The target in these notes was a DivIVA domain-containing protein from an unclassified Crossiella, a member of a family known for helping organize growth and division in many Gram-positive bacteria. Every structure and binding outcome below was computed; none was measured at the bench.

Target sequence: MNERGLTPKDIREVEFSMSTLLRRGYDEGEVDAFLDRVEATLRGADSVTARQVDEVTFSRPPLGRRGYNVDEVDAFLDQVVVTLSAVDEATG

The starting binder was an antibody Fv, a heavy-chain variable domain paired with a light-chain one. Residues are numbered sequentially along each chain, not by an antibody scheme.

Starting design, heavy-chain then light-chain: VH: EVQLQQSGPELVKPGASVKISCKASGYNFDFQALHWVKQSHGKSLEWVGYTFLYFNTAGYNQKFKSKATLTLDNSSRTAYMELRSLTSEDSAVYYCVRKPTRRPPYQPYYWGQGTTLTVSS VL: DIKMTQSPSSMYASLGERVTITCKASQGVSSYLSWFQQKPGKSPKTLIYRASNLADGVPSRFSGSGSGQDYSLTISSLEYEDMGIYYCLQDLDYPYTFGAGTKLELK

The predicted pose of the binder on its target:
């Protein structure tokens, strides 16, 4: 795991592997939409909080789609929580 | 600018192993996967698998799961593909490839220059 | 596995001619499809990604279209430098799979 804070570029550019056939992942569209809000928050155009990231849930993908790897998304969102928490402390 | 610099050609005997390297720069190596592709018979292209640095994971085309091992070294920002138990069917050009993200703005594929592997008795 | 059936396997065409190469997937690939050109001794060069996006530095005579299972690469007016082998690739689902290639030669 990288220990640096995430940048808006990291949020835009992050990739996730698709889940395995044995395990359905997270809905890609839902994850992508949430990450768009996280990126906008880091640029000052939205207001997603660390608590909202920690509490977010995603649907399973439609039948026949793998979706994003759950472990990878969860690990990345944990780093988003760390990043947003550091920003909150600096402002406040 | 994305640059993928691969190790040079290999001539090896059947039954041996080989390790091909791909040094990467100019893209988000931490959060973007690096892929490998085999081109055999001068035309046939097959996806081998990928590696991720940040997630410390690799995924494989089932066809190659017993043949290839994909790894990364963070300090040198280099990806590796090891091919084992080599046969003449493994003779090919192998490419490392930066695959575009699934999210906008979309980016094109970037290809390494290729590494020619010849397996000959 | 998603099978990519590319047509034709080879063709001859004249300078200035409109050329169309097709790629049919065995199931829908939701525009997760790229087109590449490969010259002898060179790595593939990306022409089109996500079905219709033109890669930087690729001439505007190239275009991609299609949806679902059916995709096309079009060269509006063939030029000498367009000789080579063209490949499609789906990257919707593992394993990612390529078409068998189309060799394009000038008459």
């Amino acid at each position: 795991m990288n220990e640096r804070g995430l940048t808006p570029k990291d949020i835009r550019e992050v990739e996730f592997s698709m889940s395995t056939l044995l395990r359905r992942g997270y809905d890609e569209g839902e994850v992508d939409a949430f990450l768009d809000r996280v990126e906008a928050t880091l640029r000052g155009a939205d207001s997603v909080t660390a608590r909202q990231v920690d509490e977010v849930t995603f649907s399973r993908p439609p039948l026949g789609r793998r979706g994003y790897n759950v472990d990878e998304v969860d690990a990345f969102l944990d780093q988003v929580v760390v990043t947003l928490s550091a920003v909150d402390e600096a402002t406040g | 600018e994305v640059q993928l610099q691969q190790s040079g050609p290999e001539l090896v005997k059947p039954g041996a192993s080989v390790k091909i390297s791909c040094k990467a720069s100019g893209y988000n190596f931490d959060f973007q996967a690096l892929h490998w592709v085999k081109q055999s018979h001068g035309k046939s292209l097959e996806w081998v698998g990928y590696t991720f640095l940040y997630f410390n994971t690799a995924g494989y085309n089932q066809k190659f799961k017993s043949k290839a091992t994909l790894t990364l070294d963070n300090s040198s920002r280099t990806a590796y593909m090891e091919l084992r138990s080599l046969t003449s069917e493994d003779s090919a050009v192998y490419y490392c490839v930066r695959k575009p993200t699934r999210r906008p703005p979309y980016q094109p594929y970037y290809w390494g220059q290729g590494t020619t592997l010849t397996v000959s008795s | 596995d998603i099978k990519m059936t590319q047509s034709p396997s080879s063709m001859y065409a004249s300078l200035g001619e409109r050329v169309t190469i097709t790629c049919k997937a065995s199931q829908g690939v939701s525009s997760y499809l790229s087109w590449f050109q490969q010259k002898p001794g060179k790595s593939p060069k990306t022409l089109i990604y996500r079905a219709s996006n033109l890669a930087d530095g690729v001439p505007s005579r190239f275009s991609g279209s299609g949806s679902g299972q059916d995709y096309s690469l079009t060269i509006s007016s063939l030029e000498y430098e367009d000789m080579g082998i063209y490949y499609c690739l789906q990257d919707l689902d593992y394993p990612y799979t390529f078409g068998a290639g189309t060799k394009l030669e000038l008459k």

In the starting model, the heavy-chain did most of the work. In CDR-H1, F31 nestled among target L6, D10, V14 and F76, while the Q32 side chain hydrogen-bonded to the backbone of target E13. In CDR-H2, F52 lay over target E15, F16 and S17, Y54 touched target M1 and F76, and F55 covered target F16, E72, A75 and F76. In CDR-H3, R102 paired with target E28, and R103 with target D32 and D36. The light-chain added D93, which paired with target R66, and Y94, whose side chain hydrogen-bonded to the backbone of target M18. "The parent sequence" below means the best design so far; a variant replaced it only when predicted to bind better.

Trial 1. With the parent sequence as the baseline, heavy-chain Y54K plus light-chain Y96I was predicted to lower affinity for the target by a large margin. Y54, in CDR-H2, had rested against target M1 and F76; Y96, in CDR-L3, had held no steady contact. The model could not place either new side chain reliably. A likely reason is that lysine put a charge where an aromatic ring had met a largely hydrophobic spot. The two changes were not separated, and the parent sequence stayed as it was.

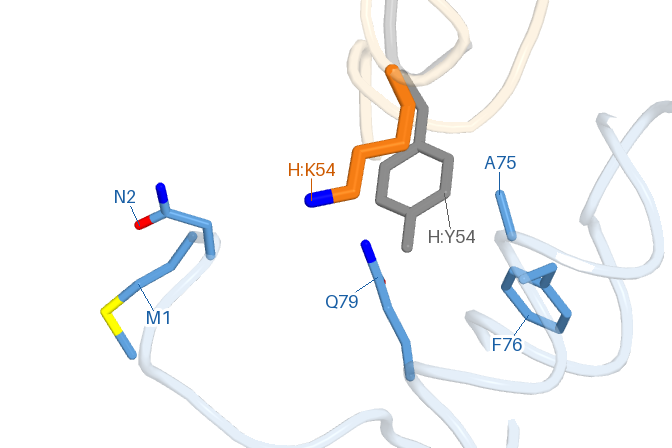
Close-up of heavy-chain Y54K near target M1, F76 and Q79, with the old side chain in gray, the new one in orange and the target's residues in blue. These views use one predicted model apiece and draw its polar contacts as dashes; a bond that most other predictions lack is treated as absent in the text.

Trial 2. Heavy-chain F31D with heavy-chain R103G / the target: predicted unfavorable, and strongly so. F31 had filled a pocket lined by target L6, D10, V14 and F76, and R103 had made salt bridges to target D32 and D36 as well as hydrogen bonds to the backbone of target I11 and R12. No dependable placement emerged for the replacements. Aspartate probably suited the F31 site poorly, being acidic and close to target D10, but the loss of R103's charge could have mattered as much. The parent sequence was kept.

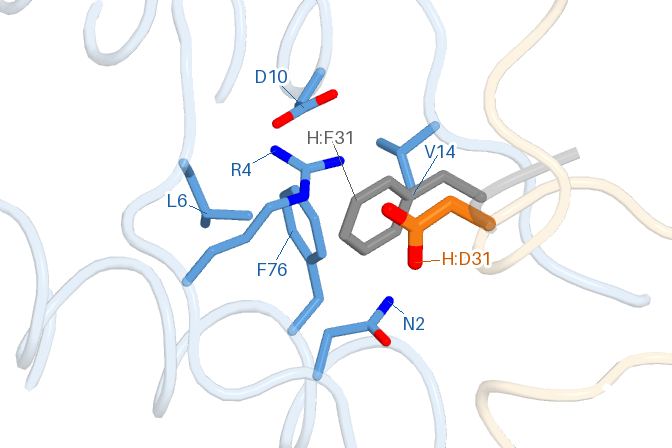
Close-up of heavy-chain F31D, laid onto the earlier design's pose, near target L6, D10, V14 and F76.

Trial 3. Introduced into the binder, heavy-chain F55L and light-chain D93E gave a predicted affinity that was badly compromised. F55 had covered target F16, E72, A75 and F76 from CDR-H2; D93, in CDR-L3, had paired with target R66. The variant's pose was too uncertain to show what replaced those contacts. Leucine is hydrophobic but has no ring, which may have cost contact with the two target phenylalanines. D93E kept the negative charge, yet its share of the loss was unknown. The parent sequence did not change.

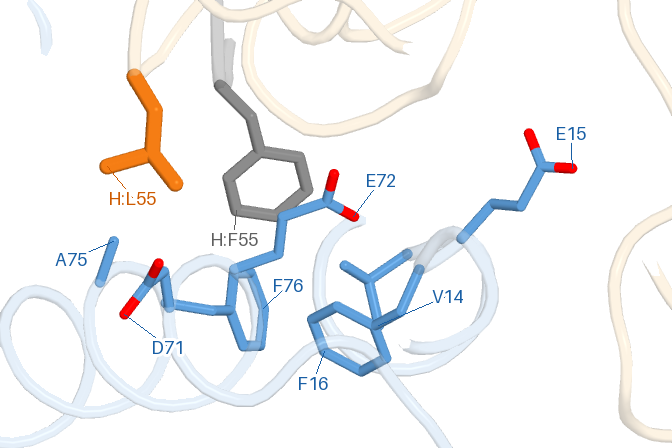
Close-up of heavy-chain F55L near target F16, E72, A75 and F76.

Trial 4. LOG variant=heavy-chain L34M + heavy-chain P105Y outcome: binder likely much looser than the parent sequence. L34, in CDR-H1, had no steady contact with the target, and P105, in CDR-H3, had leaned on target R12. Neither new residue could be positioned with any assurance. The old contacts did not explain so large a predicted drop, and nothing here said which change was responsible. The parent sequence carried on unaltered.

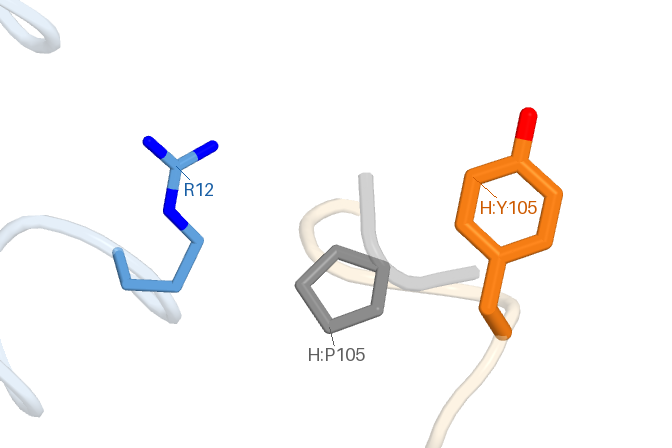
Close-up of heavy-chain P105Y, laid onto the earlier design's pose, near target R12.

Trial 5. Tagged heavy-chain Q32L and heavy-chain F55V; the binder was now predicted to bind the target far less readily. The Q32 side chain had hydrogen-bonded to the backbone of target E13 and lain beside target E13 and E15, and F55 had again been the aromatic cover over target F16 and F76. The new arrangement could not be read with confidence. Leucine cannot make the hydrogen bond that glutamine made, a plausible part of the loss, though F55V removed a ring in the same variant. The parent sequence remained.

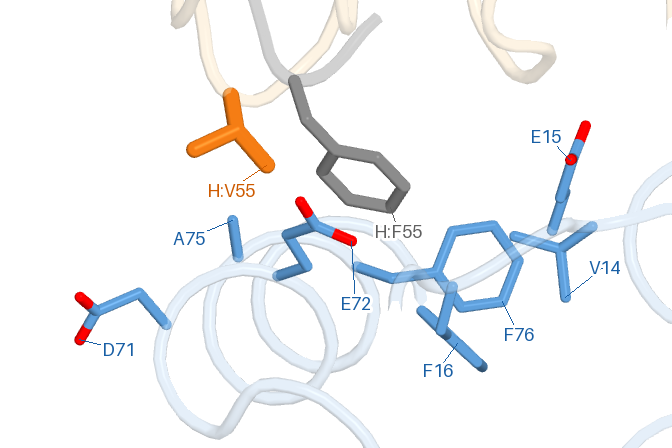
Close-up of heavy-chain F55V near target F16, E72, A75 and F76.

Trial 6. Versus the parent sequence, the heavy-chain F55I, light-chain S30D variant was probably the weaker binder, by a clear margin. F55 had its usual contacts with target F16, E72, A75 and F76; S30, in CDR-L1, had only grazed target R65. The model offered no firm position for either replacement. As with the other substitutions at 55, the missing ring was the simplest explanation. An acid near target R65 might have looked attractive, but it brought no visible rescue. The parent sequence was retained.

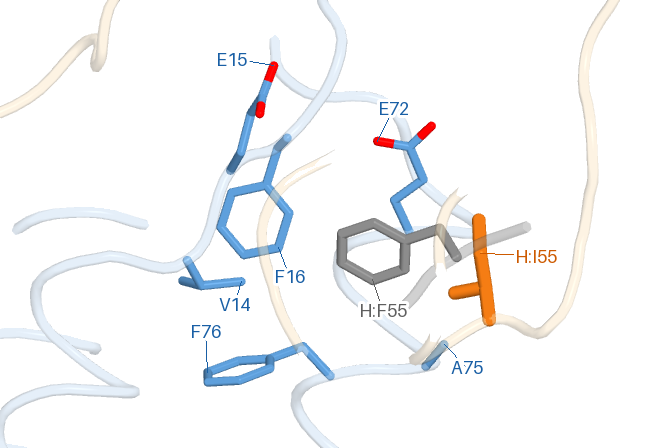
Close-up of heavy-chain F55I near target F16, E72, A75 and F76.

Trial 7. With the parent sequence as the baseline, heavy-chain F52L plus heavy-chain P105Y was predicted to raise affinity for the target, by a clear margin. F52 had spread over target E15, F16 and S17; L52 made a smaller contact, centered on target F16. Y105 merely brushed target R12, where P105 had sat more firmly, and the salt bridge from heavy-chain D30 to target R4 disappeared. Leucine may simply have suited target F16 as a compact hydrophobic partner, but fewer listed contacts did not explain the gain. Both changes were carried forward, so the parent sequence now had L52 and Y105.

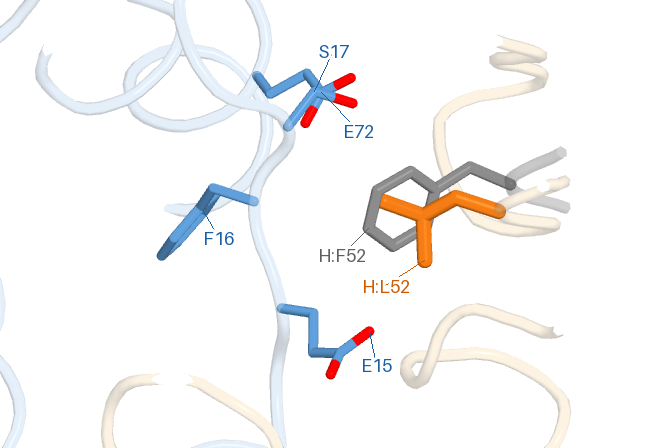
Close-up of heavy-chain F52L near target E15, F16 and S17.

Trial 8. Heavy-chain R102Y with heavy-chain Y105R / the target: predicted unfavorable, strongly so. In the current parent model, R102 only skimmed target Y68, and Y105 only skimmed target R12. The variant's own contacts could not be resolved. Arginine at 105 probably brought a like charge toward target R12, although R102Y also removed a positive charge from CDR-H3. The parent sequence kept R102 and Y105.

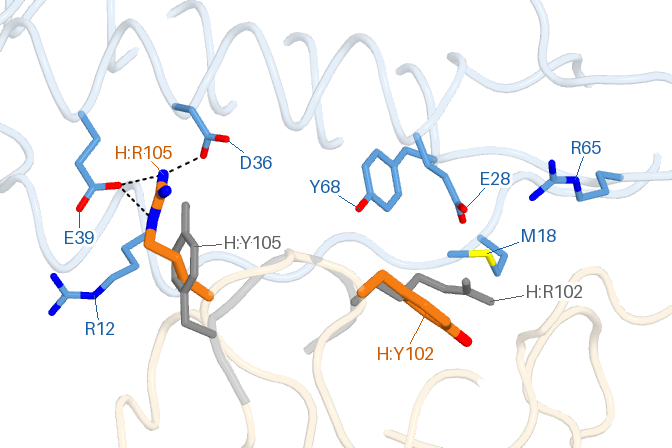
Close-up of heavy-chain R102Y and Y105R near target R12, E28, R65 and Y68.

Trial 9. Introduced into the binder, heavy-chain Q32W and heavy-chain R103S gave a predicted affinity that was severely compromised. Q32 had lain beside target E13 and E15. R103 had paired with target D32 and D36, and its side chain had also hydrogen-bonded to the backbone of target I11, R12 and D32. No clear placement was found for W32 or S103. Serine is polar but uncharged, so it could not replace the salt bridges, a likely contributor; the effect of Q32W remained tangled with it. The parent sequence was unchanged.

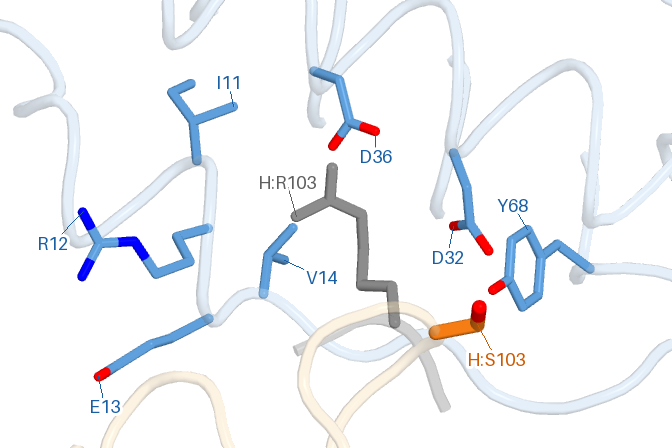
Close-up of heavy-chain R103S near target I11, R12, D32 and D36.

Trial 10. LOG variant=heavy-chain K99H + light-chain Y94L outcome: binder likely much looser than the parent sequence. K99, in CDR-H3, had lightly touched target E15, and H99 did the same. The larger visible difference was in CDR-L3, where the Y94 side chain had hydrogen-bonded to the backbone of target M18 and rested on that residue, while L94 kept no steady contact. Leucine cannot form that hydrogen bond, which probably contributed, though K99H was not ruled out. The parent sequence held.

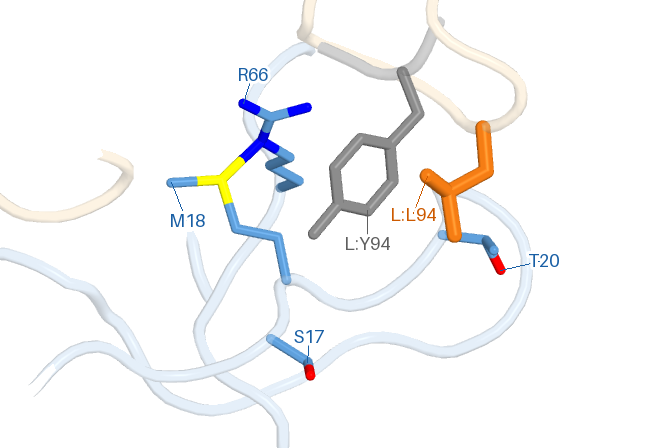
Close-up of light-chain Y94L near target S17, M18 and R66.

Trial 11. Tagged heavy-chain F31N and heavy-chain R103V; the binder was now predicted to bind the target far less readily. F31 had occupied the pocket formed by target L6, D10, V14 and F76, and R103 had held target D32 and D36 through charge. The model left both substitutes without a convincing position. Asparagine is polar and has no ring, so it was probably a poor stand-in for phenylalanine; valine, in turn, had no charge to offer the target's aspartates. The two losses could not be weighed separately. The parent sequence stood.

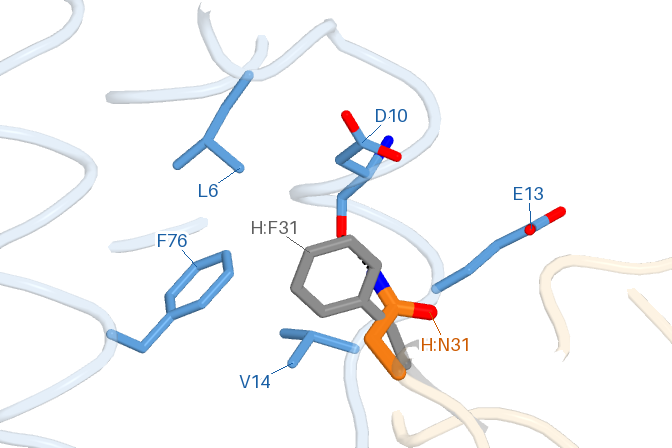
Close-up of heavy-chain F31N near target L6, D10, V14 and F76.

Trial 12. Versus the parent sequence, the heavy-chain T57R, light-chain Y94L variant was probably much the weaker binder. T57, in CDR-H2, had hydrogen-bonded to target E72, and the Y94 side chain had done so to the backbone of target M18. Neither contact could be traced reliably in the variant. Arginine opposite target E72 sounds favorable on charge alone, but no benefit showed. The loss of Y94's hydrogen bond was one plausible cause. The parent sequence kept T57 and Y94.

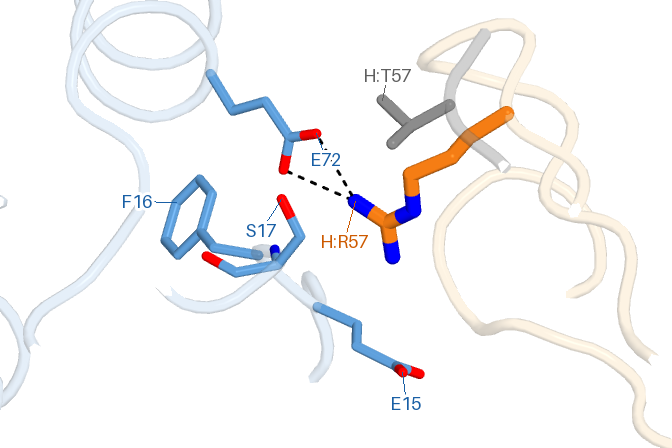
Close-up of heavy-chain T57R near target E15, F16 and E72.

Trial 13. With the parent sequence as the baseline, heavy-chain L52Y plus heavy-chain Y105M was predicted to lower affinity for the target by a large margin. L52 had sat against target F16, and Y105 had just reached target R12. The variant gave no reliable view of either new side chain. Tyrosine is bulkier and more polar than leucine, which may have suited the space by target F16 less well, but Y105M could have contributed. The parent sequence was not replaced.

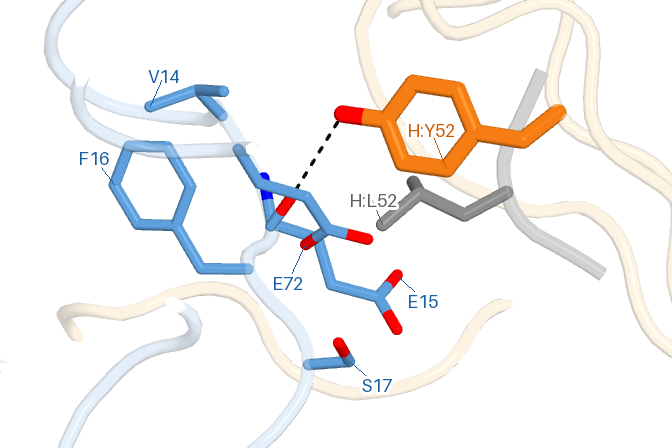
Close-up of heavy-chain L52Y near target E15, F16, S17 and E72.

Trial 14. Heavy-chain Y54W with light-chain S30G / the target: predicted unfavorable, strongly so. Y54 had touched target M1 and F76; W54 instead lay on target Q79. On the light-chain, S30's faint contact with target R65 vanished with glycine. Tryptophan is also aromatic but larger, and its size may explain why it settled elsewhere. S30G gave up little that was visible, yet its effect was not isolated. The parent sequence continued with Y54 and S30.

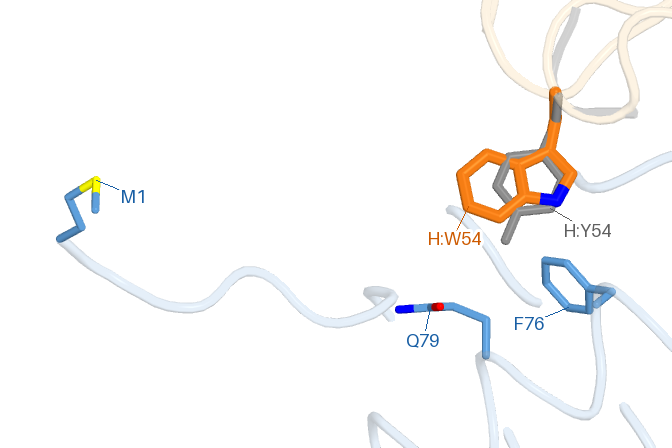
Close-up of heavy-chain Y54W near target M1, F76 and Q79.

Trial 15. Introduced into the binder, heavy-chain L52H and heavy-chain Y54L gave a predicted affinity that was severely compromised. L52 had rested on target F16, and Y54 on target M1 and F76. Their replacements had no trustworthy placement. Histidine is more polar than leucine, a likely disadvantage beside target F16, while Y54L removed a ring close by; the variant could not divide the blame. The parent sequence stayed in place.

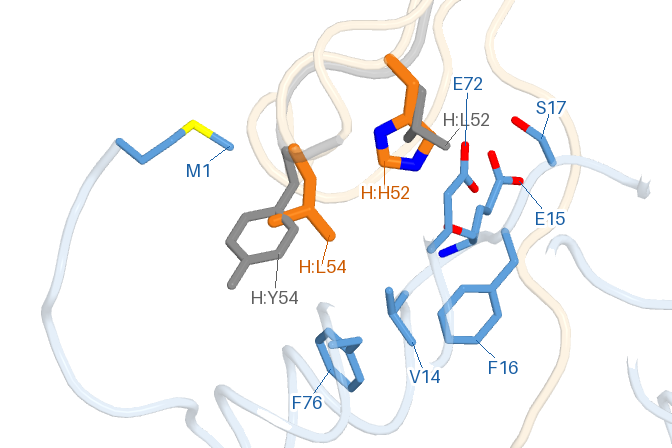
Close-up of heavy-chain L52H and Y54L, laid onto the earlier design's pose, near target M1, F16, E72 and F76.

Trial 16. LOG variant=heavy-chain L52R + heavy-chain Y105P outcome: binder likely much looser than the parent sequence. Here the new contacts were visible. R52 paired with target E72 and hydrogen-bonded to target S17 and the backbone of target E15, but L52's contact with target F16 was gone. P105 still only brushed target R12. Elsewhere, heavy-chain D30 regained its salt bridge with target R4, and T101 moved onto target E13 while its backbone lost a hydrogen bond to target E15. The added polar contacts apparently did not repay the lost hydrophobic one, though Y105P was part of the same variant. The parent sequence was kept.

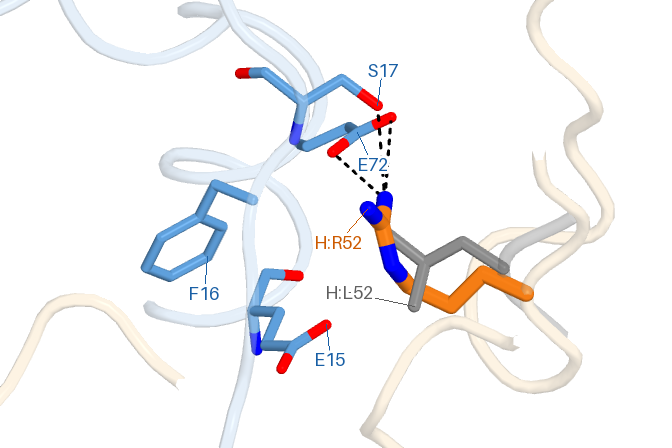
Close-up of heavy-chain L52R near target E15, F16, S17 and E72.

Trial 17. Tagged heavy-chain D30K and heavy-chain Y106N; the binder was now predicted to bind the target more readily, by a clear margin. In the parent model, D30, in CDR-H1, had no steady contact; K30 lay along target M1. Residue 106, in CDR-H3, touched nothing steadily before or after. Lysine's longer side chain probably allowed the new contact, but the contribution of Y106N was left unexplained. Both changes were carried forward, giving a parent sequence with K30, L52, Y105 and N106.

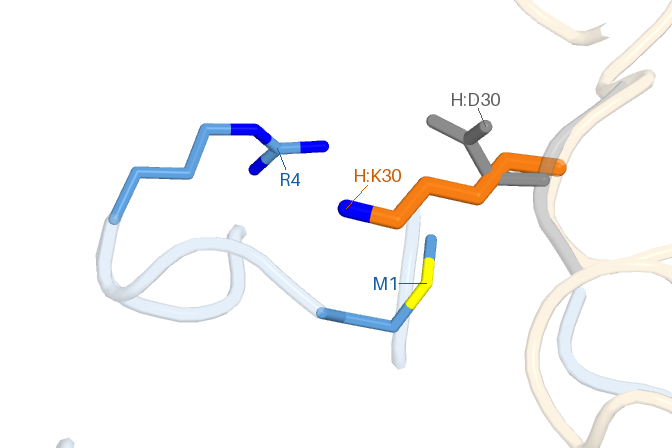
Close-up of heavy-chain D30K near target M1 and R4.

Trial 18. Versus the parent sequence, the heavy-chain F31W, heavy-chain L52N variant was probably much the weaker binder. W31 kept F31's contacts with target L6, D10, V14 and F76 and added a hydrogen bond to target D10. N52 hydrogen-bonded to the backbone of target E15 but gave up L52's contact with target F16, and heavy-chain N28 lost its contacts with target E13. Replacing a hydrophobic side chain with a polar one at 52 was a plausible cause, but the larger ring at 31 could not be cleared. The parent sequence was unchanged.

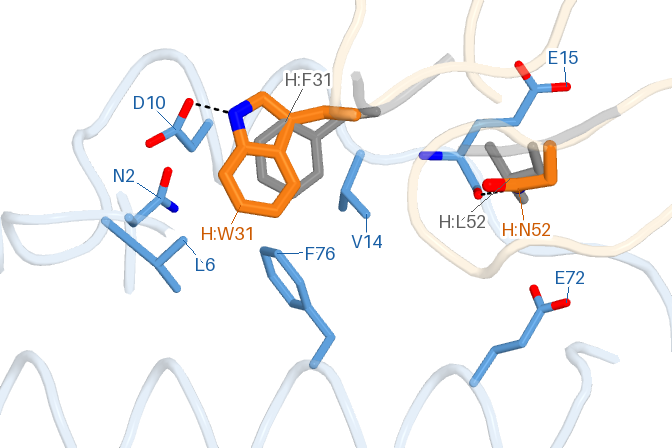
Close-up of heavy-chain F31W and L52N near target L6, D10, E15, F76 and E72.

The best design overall was therefore the parent sequence from trial 17, which carried heavy-chain D30K, F52L, P105Y and Y106N. It was predicted to bind far more strongly than the starting design, with a confidently modelled interface.

Final design, heavy-chain then light-chain: VH: EVQLQQSGPELVKPGASVKISCKASGYNFKFQALHWVKQSHGKSLEWVGYTLLYFNTAGYNQKFKSKATLTLDNSSRTAYMELRSLTSEDSAVYYCVRKPTRRPYNQPYYWGQGTTLTVSS VL: DIKMTQSPSSMYASLGERVTITCKASQGVSSYLSWFQQKPGKSPKTLIYRASNLADGVPSRFSGSGSGQDYSLTISSLEYEDMGIYYCLQDLDYPYTFGAGTKLELK

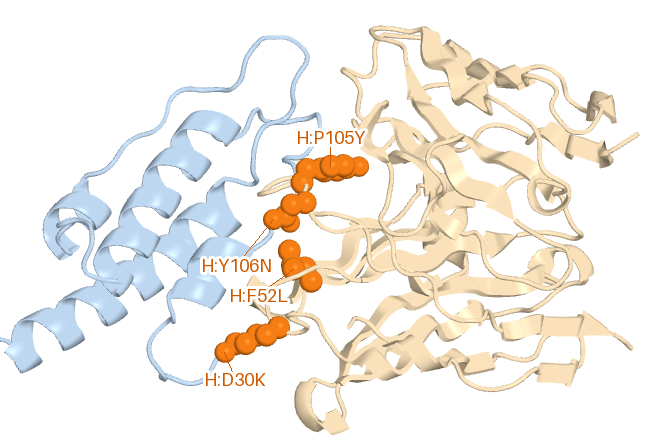
The whole final complex, with the target in pale blue, the binder in pale orange and the side chains that differ from the start shown as orange spheres.

Taken together, the predictions favored a binder that met this target with hydrophobic side chains at its center and well-placed charges around them. Heavy-chain 55 favored phenylalanine against target F16 and F76: leucine, isoleucine and valine all appeared in weaker variants. Heavy-chain 31 also favored phenylalanine, in the pocket of target L6, D10, V14 and F76. Aspartate and asparagine fared badly there, and tryptophan fared no better despite keeping the contacts, though every one of these trials included a second change. Tyrosine was favored at heavy-chain 54, where lysine, leucine and tryptophan all came with large predicted losses.

Heavy-chain 52 favored a compact hydrophobic residue beside target F16. Leucine arrived in an improved variant, while tyrosine, histidine, arginine and asparagine did not. Arginine's case carried a useful caution: new hydrogen bonds and a salt bridge need not make up for lost hydrophobic contact.

Around that center, heavy-chain 103 favored arginine, facing target D32 and D36; glycine, serine and valine all lost its charge. Arginine at 102 could pair with target E28, but only one trial tested it, alongside another change. Glutamine at heavy-chain 32 and tyrosine at light-chain 94 were favored for side chains that could hydrogen-bond to the target's backbone, at E13 and M18. Light-chain D93 suited target R66 by charge, though its one trial did not settle how much it mattered.

Lysine at heavy-chain 30, near target M1, was a promising addition, while the value of Y105 and N106 stayed uncertain because their contacts were slight or absent. What the predictions advised against was trimming the aromatic residues at 31, 54 and 55, placing polar or charged groups over target F16, and removing the positive charge at 103. Because every trial changed two residues at once, these remain patterns across variants, not proven effects of single residues.